# Exploring a nanobody against a halobacterial hydrolase

The target is a hydrolase from Halobacteria: MSVDYDSLAFERLGHASVRIETDDGTVVYVDPWSDVLEGEPGDGDVVFVTHDDFDHYDPDAIEAVAGKDATVAVYEDVDTADLTFDVVDLPYEGEVTVDGIDVRTVPAYNDPGGDHVDDDGEPFHADGEVIGLILDLEGTTVYVPSDTDFLPHHEGIRADVFVPPIGGHFTMDRHEAADFARSVEPELVLPVHYDTFDPIETDPEAFASDVEDAGIRVELF

The starting nanobody, numbered sequentially along its chain, is: EVQLVESGGGLVQPGGSLRLSCAASGFDISLAIMSWVRQAPGKGLEWIGRIYLFGTTDYNPSLESLVTISRDNSKNTLYLQMNSLRAEDTATYYCARGDGLRRRPIGGLNYWGQGTTVTVSS

Predicted complex (target, then binder):
Amino acid sequence: MSVDYDSLAFERLGHASVRIETDDGTVVYVDPWSDVLEGEPGDGDVVFVTHDDFDHYDPDAIEAVAGKDATVAVYEDVDTADLTFDVVDLPYEGEVTVDGIDVRTVPAYNDPGGDHVDDDGEPFHADGEVIGLILDLEGTTVYVPSDTDFLPHHEGIRADVFVPPIGGHFTMDRHEAADFARSVEPELVLPVHYDTFDPIETDPEAFASDVEDAGIRVELF
Amino acid sequence: EVQLVESGGGLVQPGGSLRLSCAASGFDISLAIMSWVRQAPGKGLEWIGRIYLFGTTDYNPSLESLVTISRDNSKNTLYLQMNSLRAEDTATYYCARGDGLRRRPIGGLNYWGQGTTVTVSS
């Protein structure tokens, strides 16, 4: 299902894989993943990768979505030896321009004192392993926080469109994501990273109601 | 404590089939990326393949036609099915767990079983 905001059209491929198309026909993918991708669209002008977890970094999916002259921009901590593309490195925290798109990267990780830990007690996402992306697309800011908890350094971040994980277990759950959405104060929220497998099953309608009670539009796409 | 215990090795004739098992404890195999690796006598390690959380598999191209990786989450057990075995498939076979949920090039296997030996001989 496609969701429109300003000059942008948003499509969830599934899970955390998102396609964004601009009015001028630029196509952006974030974290394409073969398990949710249909076919080989080959229409992507820019492909972003936030980290190297299996559901966010998938060389076959990158090849399937990338157009002839695509730019592939990947968080610098990701080992891309298995890609055939020239890669633009994205910093852990900073600003870069990719193919005319202004990008701000935001540290993303699980709260070190929180409950999102593996069987060994280690955070699923340690500090330094994941980035969030704030993309300026035709004057509209799109924030994809990626696999993170809601952390003190997120305070003060604003964006027009906010694309949070809501599934819990590995990332913030729907309650924490609603708090994060209220902090970001976006015009539109597009939840991702839920119901793909058992540990991240949640109630997306309850998330939407919670956020909509604060006057913020939510689209389950 | 993480433990991986392989079983099912033994003597098999050329052209035969064998299924190896890897019993896991101390973690939920359904939430891990799991690999099989082998080492023929006097040779280095050869990666066979891996299975991801949803059952998608990724194989060494040279072995793809001979092997199938599967798992049974209710038994916390990983399997390697091998068919049309040849003398060159004689090796010690290991199961191993990857580093978290990260998709890495071959390498970065941080927990290993003790191995089970398969001998393919006439």
């Amino acid at each position: 299902m496609s969701v429109d905001y300003d000059s942008l059209a948003f499509e969830r491929l599934g899970h955390a894989s998102v396609r964004i198309e601009t009015d001028d026909g630029t196509v952006v993918y974030v974290d394409p993943w073969s398990d949710v991708l249909e076919g080989e669209p080959g229409d992507g002008d820019v492909v972003f990768v936030t980290h190297d977890d299996f559901d966010h970094y998938d060389p076959d999916a990158i090849e399937a979505v990338a157009g002839k002259d695509a730019t592939v921009a990947v968080y610098e901590d990701v080992d891309t030896a298995d890609l055939t593309f020239d890669v633009v490195d994205l910093p852990y925290e900073g600003e870069v321009t990719v193919d005319g798109i202004d990008v701000r990267t935001v540290p993303a990780y699980n709260d070190p004192g929180g409950d999102h830990v593996d069987d060994d007690g280690e955070p699923f996402h340690a500090d330094g392993e994941v980035i969030g992306l704030i993309l300026d697309l035709e004057g509209t800011t799109v924030y994809v926080p990626s696999d993170t908890d809601f952390l003190p350094h997120h305070e003060g971040i604003r964006a027009d469109v906010f694309v949070p994980p809501i599934g819990g277990h590995f990332t913030m759950d729907r309650h924490e994501a609603a708090d994060f959405a209220r902090s970001v104060e976006p015009e539109l929220v597009l939840p991702v990273h839920y119901d793909t497998f058992d540990p991240i099953e949640t109630d997306p309608e309850a998330f939407a109601s919670d956020v909509e009670d604060a006057g913020i539009r939510v689209e389950l796409f | 404590e993480v433990q991986l215990v392989e079983s099912g090795g033994g003597l098999v004739q050329p052209g035969g089939s064998l299924r190896l098992s890897c019993a896991a404890s101390g973690f939920d195999i359904s939430l891990a990326i799991m690999s099989w690796v082998r080492q023929a006598p006097g040779k280095g390690l050869e990666w066979i393949g891996r299975i991801y959380l949803f059952g998608t598999t990724d194989y060494n191209p040279s072995l793809e036609s001979l092997v199938t990786i599967s798992r049974d989450n209710s038994k916390n057990t990983l399997y390697l099915q091998m068919n049309s075995l040849r003398a060159e498939d004689t090796a010690t076979y290991y199961c191993a767990r990857g580093d978290g949920l990260r998709r890495r090039p071959i390498g970065g296997l941080n927990y290993w079983g003790q191995g089970t030996t398969v001998t393919v001989s006439s």

Every structure and binding outcome here comes from computation rather than experiment.

## Trial 1: P105G

Would the P105G variant bind better or worse than the starting design? Far worse, by prediction. Binder P105, in CDR3, rests against target D79, and with glycine there the nanobody has no reliably modelled position. Proline restricts a backbone while glycine frees it, so the loop may lose a useful shape.

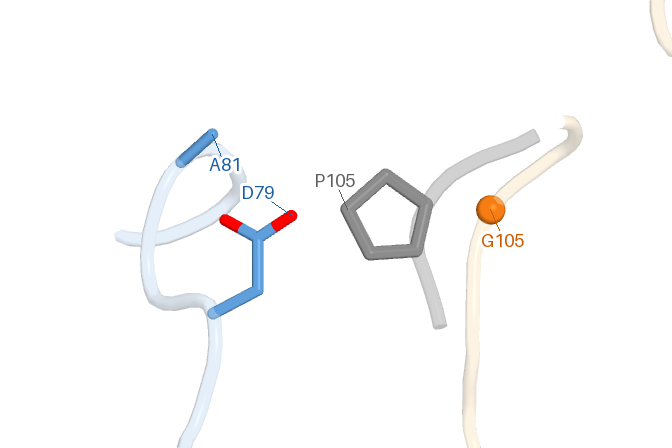
P105G with target D79 and A81, showing the old side chain in gray, the new in orange and target residues in blue. Each close-up shows one of several predicted models, with close polar atoms joined by dashes; a bond that most other predictions lack is treated as absent in the text.

## Trial 2: Y52W/R97N

Is Y52W/R97N predicted to be the better binder? No, it is predicted to be far worse. Binder Y52 in CDR2 lies against target F54, and binder R97 in CDR3 forms a salt bridge with target D120. The variant yields no dependable complex. Added bulk, lost charge or both could be responsible.

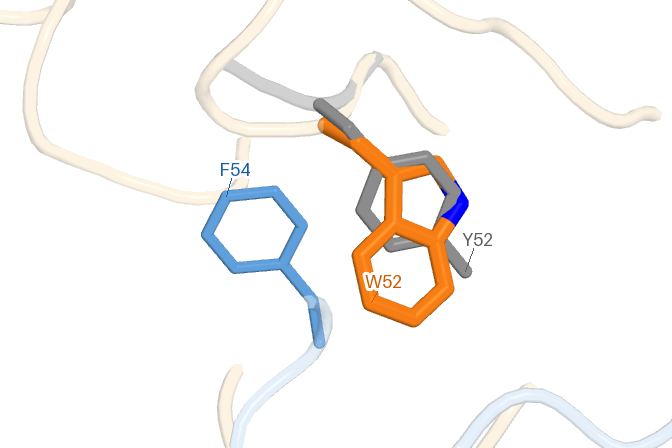
Y52W beside target F54, with the variant laid onto the earlier design's pose.

## Trial 3: D28E/L31K

Should D28E/L31K go into affinity maturation? No, it is predicted to undermine binding severely. In CDR1, binder D28 makes a backbone hydrogen bond to target D119, while binder L31 grazes target P199. The variant's placement is uncertain. Lysine may be a poor neighbour for that nonpolar proline, but neither mutation is tested alone.

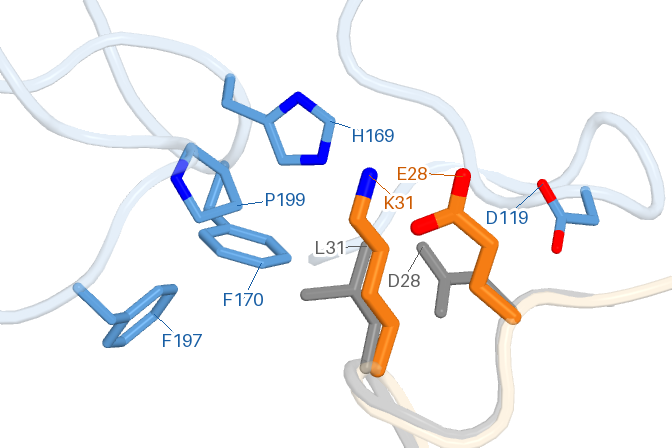
D28E/L31K laid onto the earlier design's pose, with target D119, H169, F170, F197 and P199.

## Trial 4: T56Y

How does T56Y bind compared with the running best, still the starting design? Much more weakly, as modelled. Binder T56 in CDR2 hydrogen-bonds to target D35, and no convincing complex emerges with tyrosine. Both side chains carry a hydroxyl, but tyrosine holds it beyond a large ring that probably does not fit here.

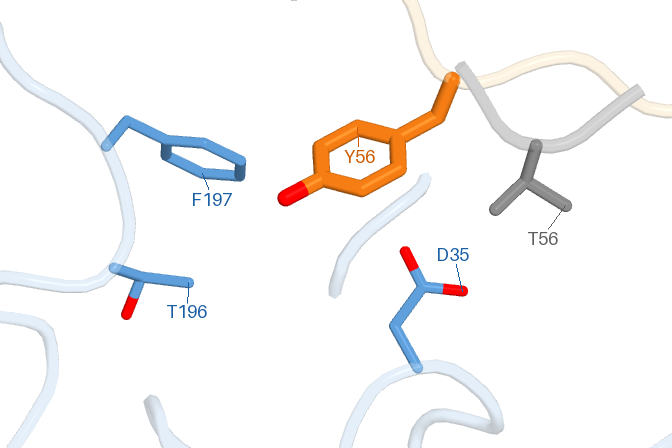
T56Y with target D35, T196 and F197.

## Trial 5: A32Y/R102K

With A32Y/R102K, would the complex be more or less stable? More stable, by prediction, so both mutations carry forward. In CDR1, binder A32 has no consistent partner, whereas tyrosine reaches the backbone of target D119 with a hydrogen bond. In CDR3, lysine keeps the arginine's salt bridges to target D52 and E129 and trades target D77 for D53, preserving a positive charge in an acidic patch.

Binder L101 also gains contact with target D53. Binder R103 loses its backbone bond to target D52 and its packing against target Y57, and binder P105 leaves target D79. The gain cannot be assigned to either mutation alone.

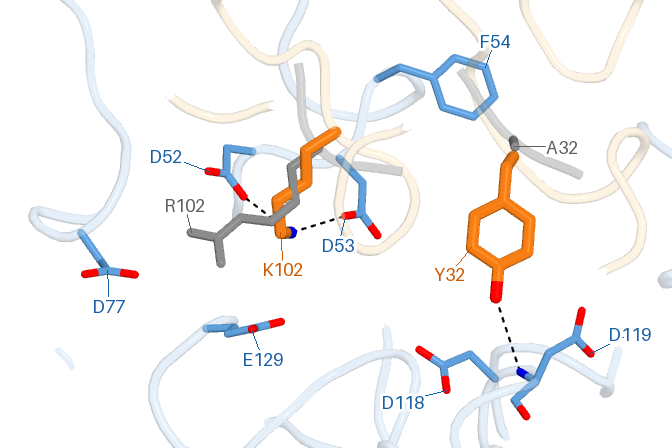
A32Y/R102K with target residues including D52, D53, D77, D119 and E129.

## Trial 6: Y52H

Is Y52H worth pursuing? No, its predicted binding is far worse. Binder Y52 leans on target F54, and the histidine variant cannot be placed with confidence. A smaller, more polar ring probably covers that phenylalanine less well.

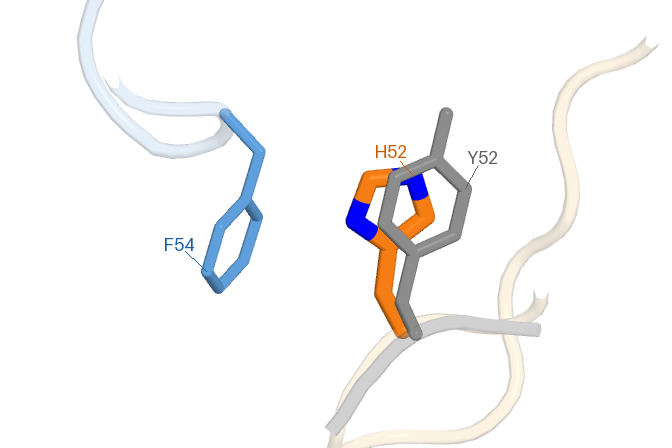
Y52H beside target F54.

## Trial 7: Y52I/L101N

Would Y52I/L101N bind better or worse than the running best? Far worse, as computed, with no trustworthy bound arrangement. Isoleucine removes the ring that meets target F54. Binder L101 in CDR3 touches target D53 and F170 and shares a backbone hydrogen bond with target F54. Asparagine offers less nonpolar surface there, so either mutation might do the damage.

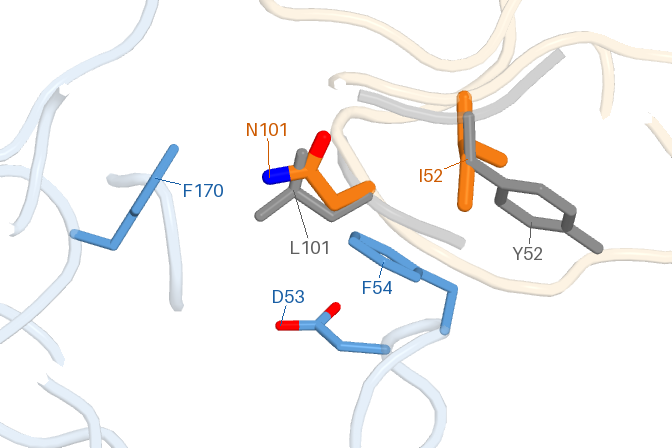
Y52I/L101N with target D53, F54 and F170.

## Trial 8: L101K

Is L101K predicted to be the better binder? No, it is predicted to be comparable, and leucine stays. Lysine retains the backbone bond to target F54, lies along target D53 and F54, and adds a salt bridge to D53, but gives up target F170. Elsewhere, binder F54 picks up target F170, while binder D28 comes near the like charge of target D119. These gains and costs may cancel.

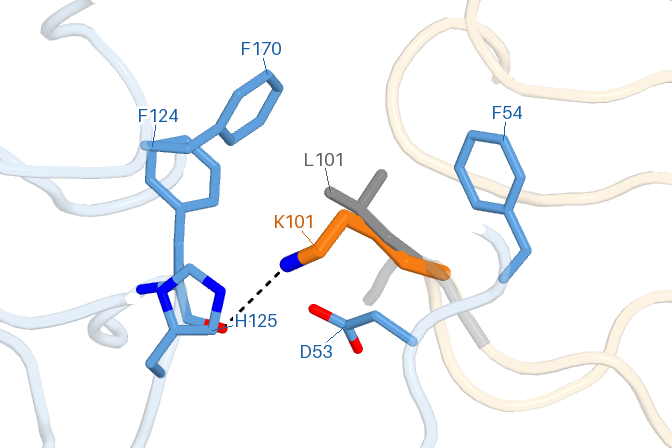
L101K with target D53, F54, F124, H125 and F170.

## Trial 9: R103N

Does R103N belong in affinity maturation? No, it is expected to weaken binding. Binder R103 in CDR3 hydrogen-bonds to the backbones of target F54 and Y57 and pairs with target D58. Asparagine keeps the Y57 bond and packing against F54, and adds a backbone bond to target D52, but loses the F54 bond and the salt bridge.

Binder K102 also loses its bridges to target D52 and D53, and binder L53 leaves target F54. The cost may lie in removing positive charge near an acidic surface and unsettling neighbouring residues.

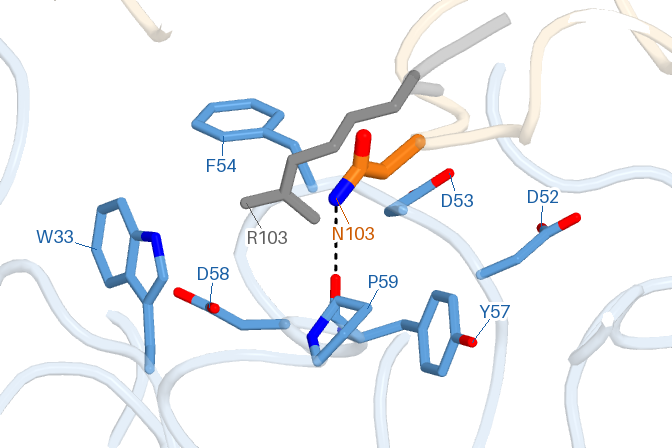
R103N with target residues including D52, F54, Y57 and D58.

## Trial 10: F54V

How does the F54V nanobody bind compared with the running best? More tightly, as modelled, and valine carries forward. Binder F54 in CDR2 touches target F197, while valine meets both target W33 and F197. A compact nonpolar side chain may settle between these rings more easily.

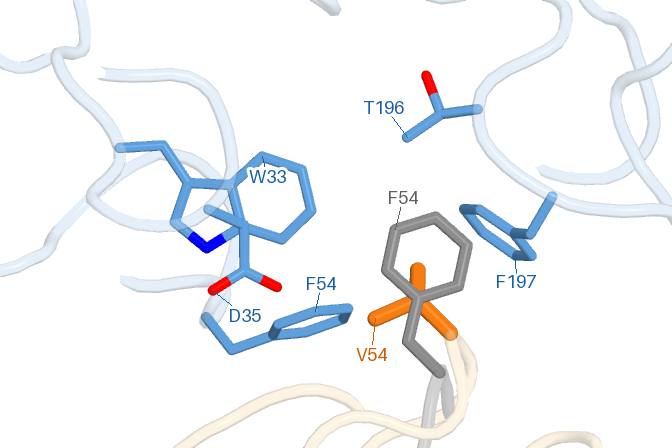
Binder mutation F54V with target W33, D35, F54, T196 and F197.

## Trial 11: F27Y/Y52W

Would F27Y/Y52W make the complex more or less stable? Much less stable, by prediction. Binder F27 in CDR1 rests on target D119, and binder Y52 on target F54, but the variant has no reliable placement. Y52W now appears in two poor variants, which casts suspicion on tryptophan's bulk without clearing F27Y.

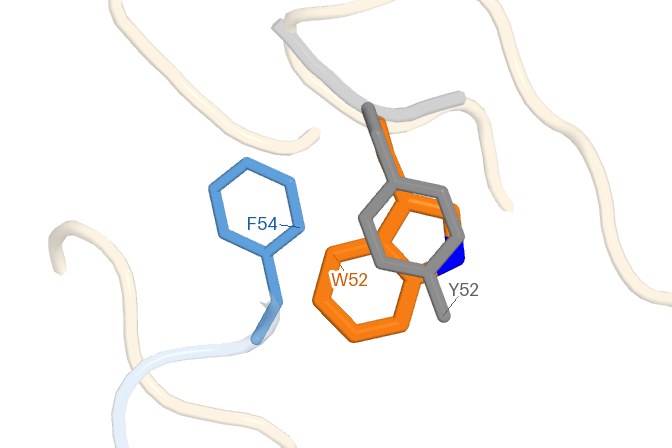
Y52W beside target F54.

## Trial 12: D28E/V54P

Is D28E/V54P worth pursuing? Yes, it is predicted to bind better, and both mutations join the running best. Proline keeps valine's contacts with target W33 and F197 and adds target F54. Binder E28 only brushes target D119, where aspartate made a backbone hydrogen bond.

Proline often sits well against aromatic rings, a plausible explanation that this pair cannot establish. D28E is at least tolerated here, making L31K the likelier problem in trial 3.

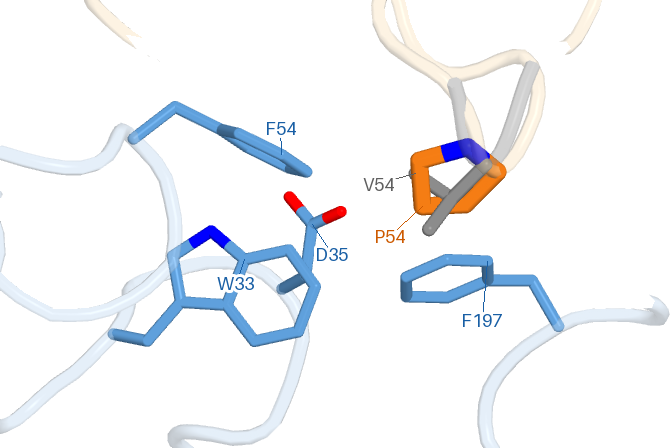
V54P with target W33, D35, F54 and F197.

## Trial 13: I33Q/R103N

Would I33Q/R103N bind better or worse than the running best? Far worse, as computed. Binder I33 in CDR1 touches target F54, while glutamine finds no lasting partner. Asparagine again gives up the bridge to target D58, and binder K102 stops packing against target D52.

New salt bridges, from binder R97 to target D120 and binder R104 to target D52, apparently do not compensate. R103N is unfavorable alone, and the polar glutamine may deepen the loss.

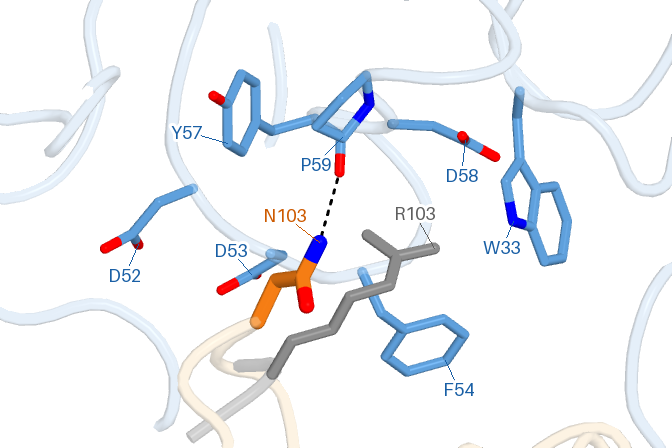
R103N with target residues including D52, F54, Y57 and D58.

## Trial 14: G100P

Is G100P predicted to be the better binder? Yes, predicted binding improves, and proline is kept. Binder G100 in CDR3 makes no persistent contact, whereas proline sits against target F124 and may stiffen the loop. Binder L101 gains target F124 and H125, and binder R97 bridges to target D120.

Meanwhile, binder I33 leaves target F54, and binder R103 loses its bond to that residue's backbone and its bridge to target D58. Those contacts therefore seem dispensable, and cannot fully explain the R103N results.

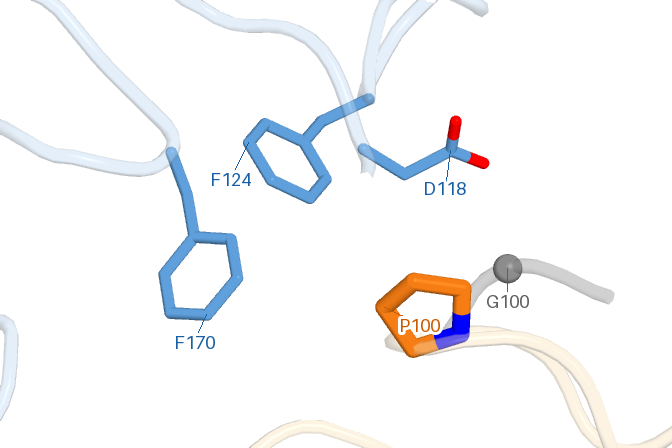
G100P with target D118, F124 and F170.

## The resulting design

The overall best carries D28E/A32Y/F54P/G100P/R102K. Its interface is confidently modelled, and it is predicted to bind far better than the start.

Its sequence is: EVQLVESGGGLVQPGGSLRLSCAASGFEISLYIMSWVRQAPGKGLEWIGRIYLPGTTDYNPSLESLVTISRDNSKNTLYLQMNSLRAEDTATYYCARGDPLKRRPIGGLNYWGQGTTVTVSS

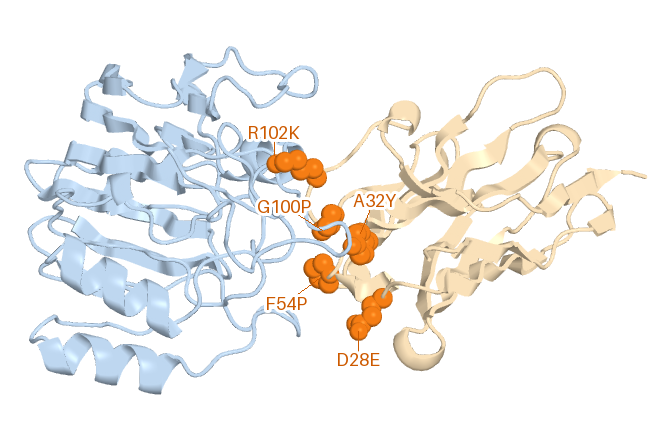
The whole final complex, with the target pale blue, the binder pale orange and side chains that differ from the start as orange spheres.

## What this target wants from a binder

The predictions favor close nonpolar packing against the target's aromatic rings. Binder Y52 and L53 cover target F54, with L53 also reaching target F170 and F197. Binder position 54 suits a compact residue, valine or proline, against target W33 and F197. Binder P100 and L101 meet target F124, although lysine is tolerated at 101 in an earlier design.

Around these rings, the predictions favor positive charges and hydrogen bonds facing acidic residues. Binder K102 pairs with target D52, D53 and E129, and binder R97 with target D120. Binder Y32 bonds to target D119, and the small binder T56 to target D35. Binder 103, beside target F54 and Y57, does better as arginine than as asparagine.

On the binder, the predictions argue against glycine at 105, tyrosine at 56 and replacing Y52. Every variant lacking that tyrosine fares far worse, though only histidine is tested alone.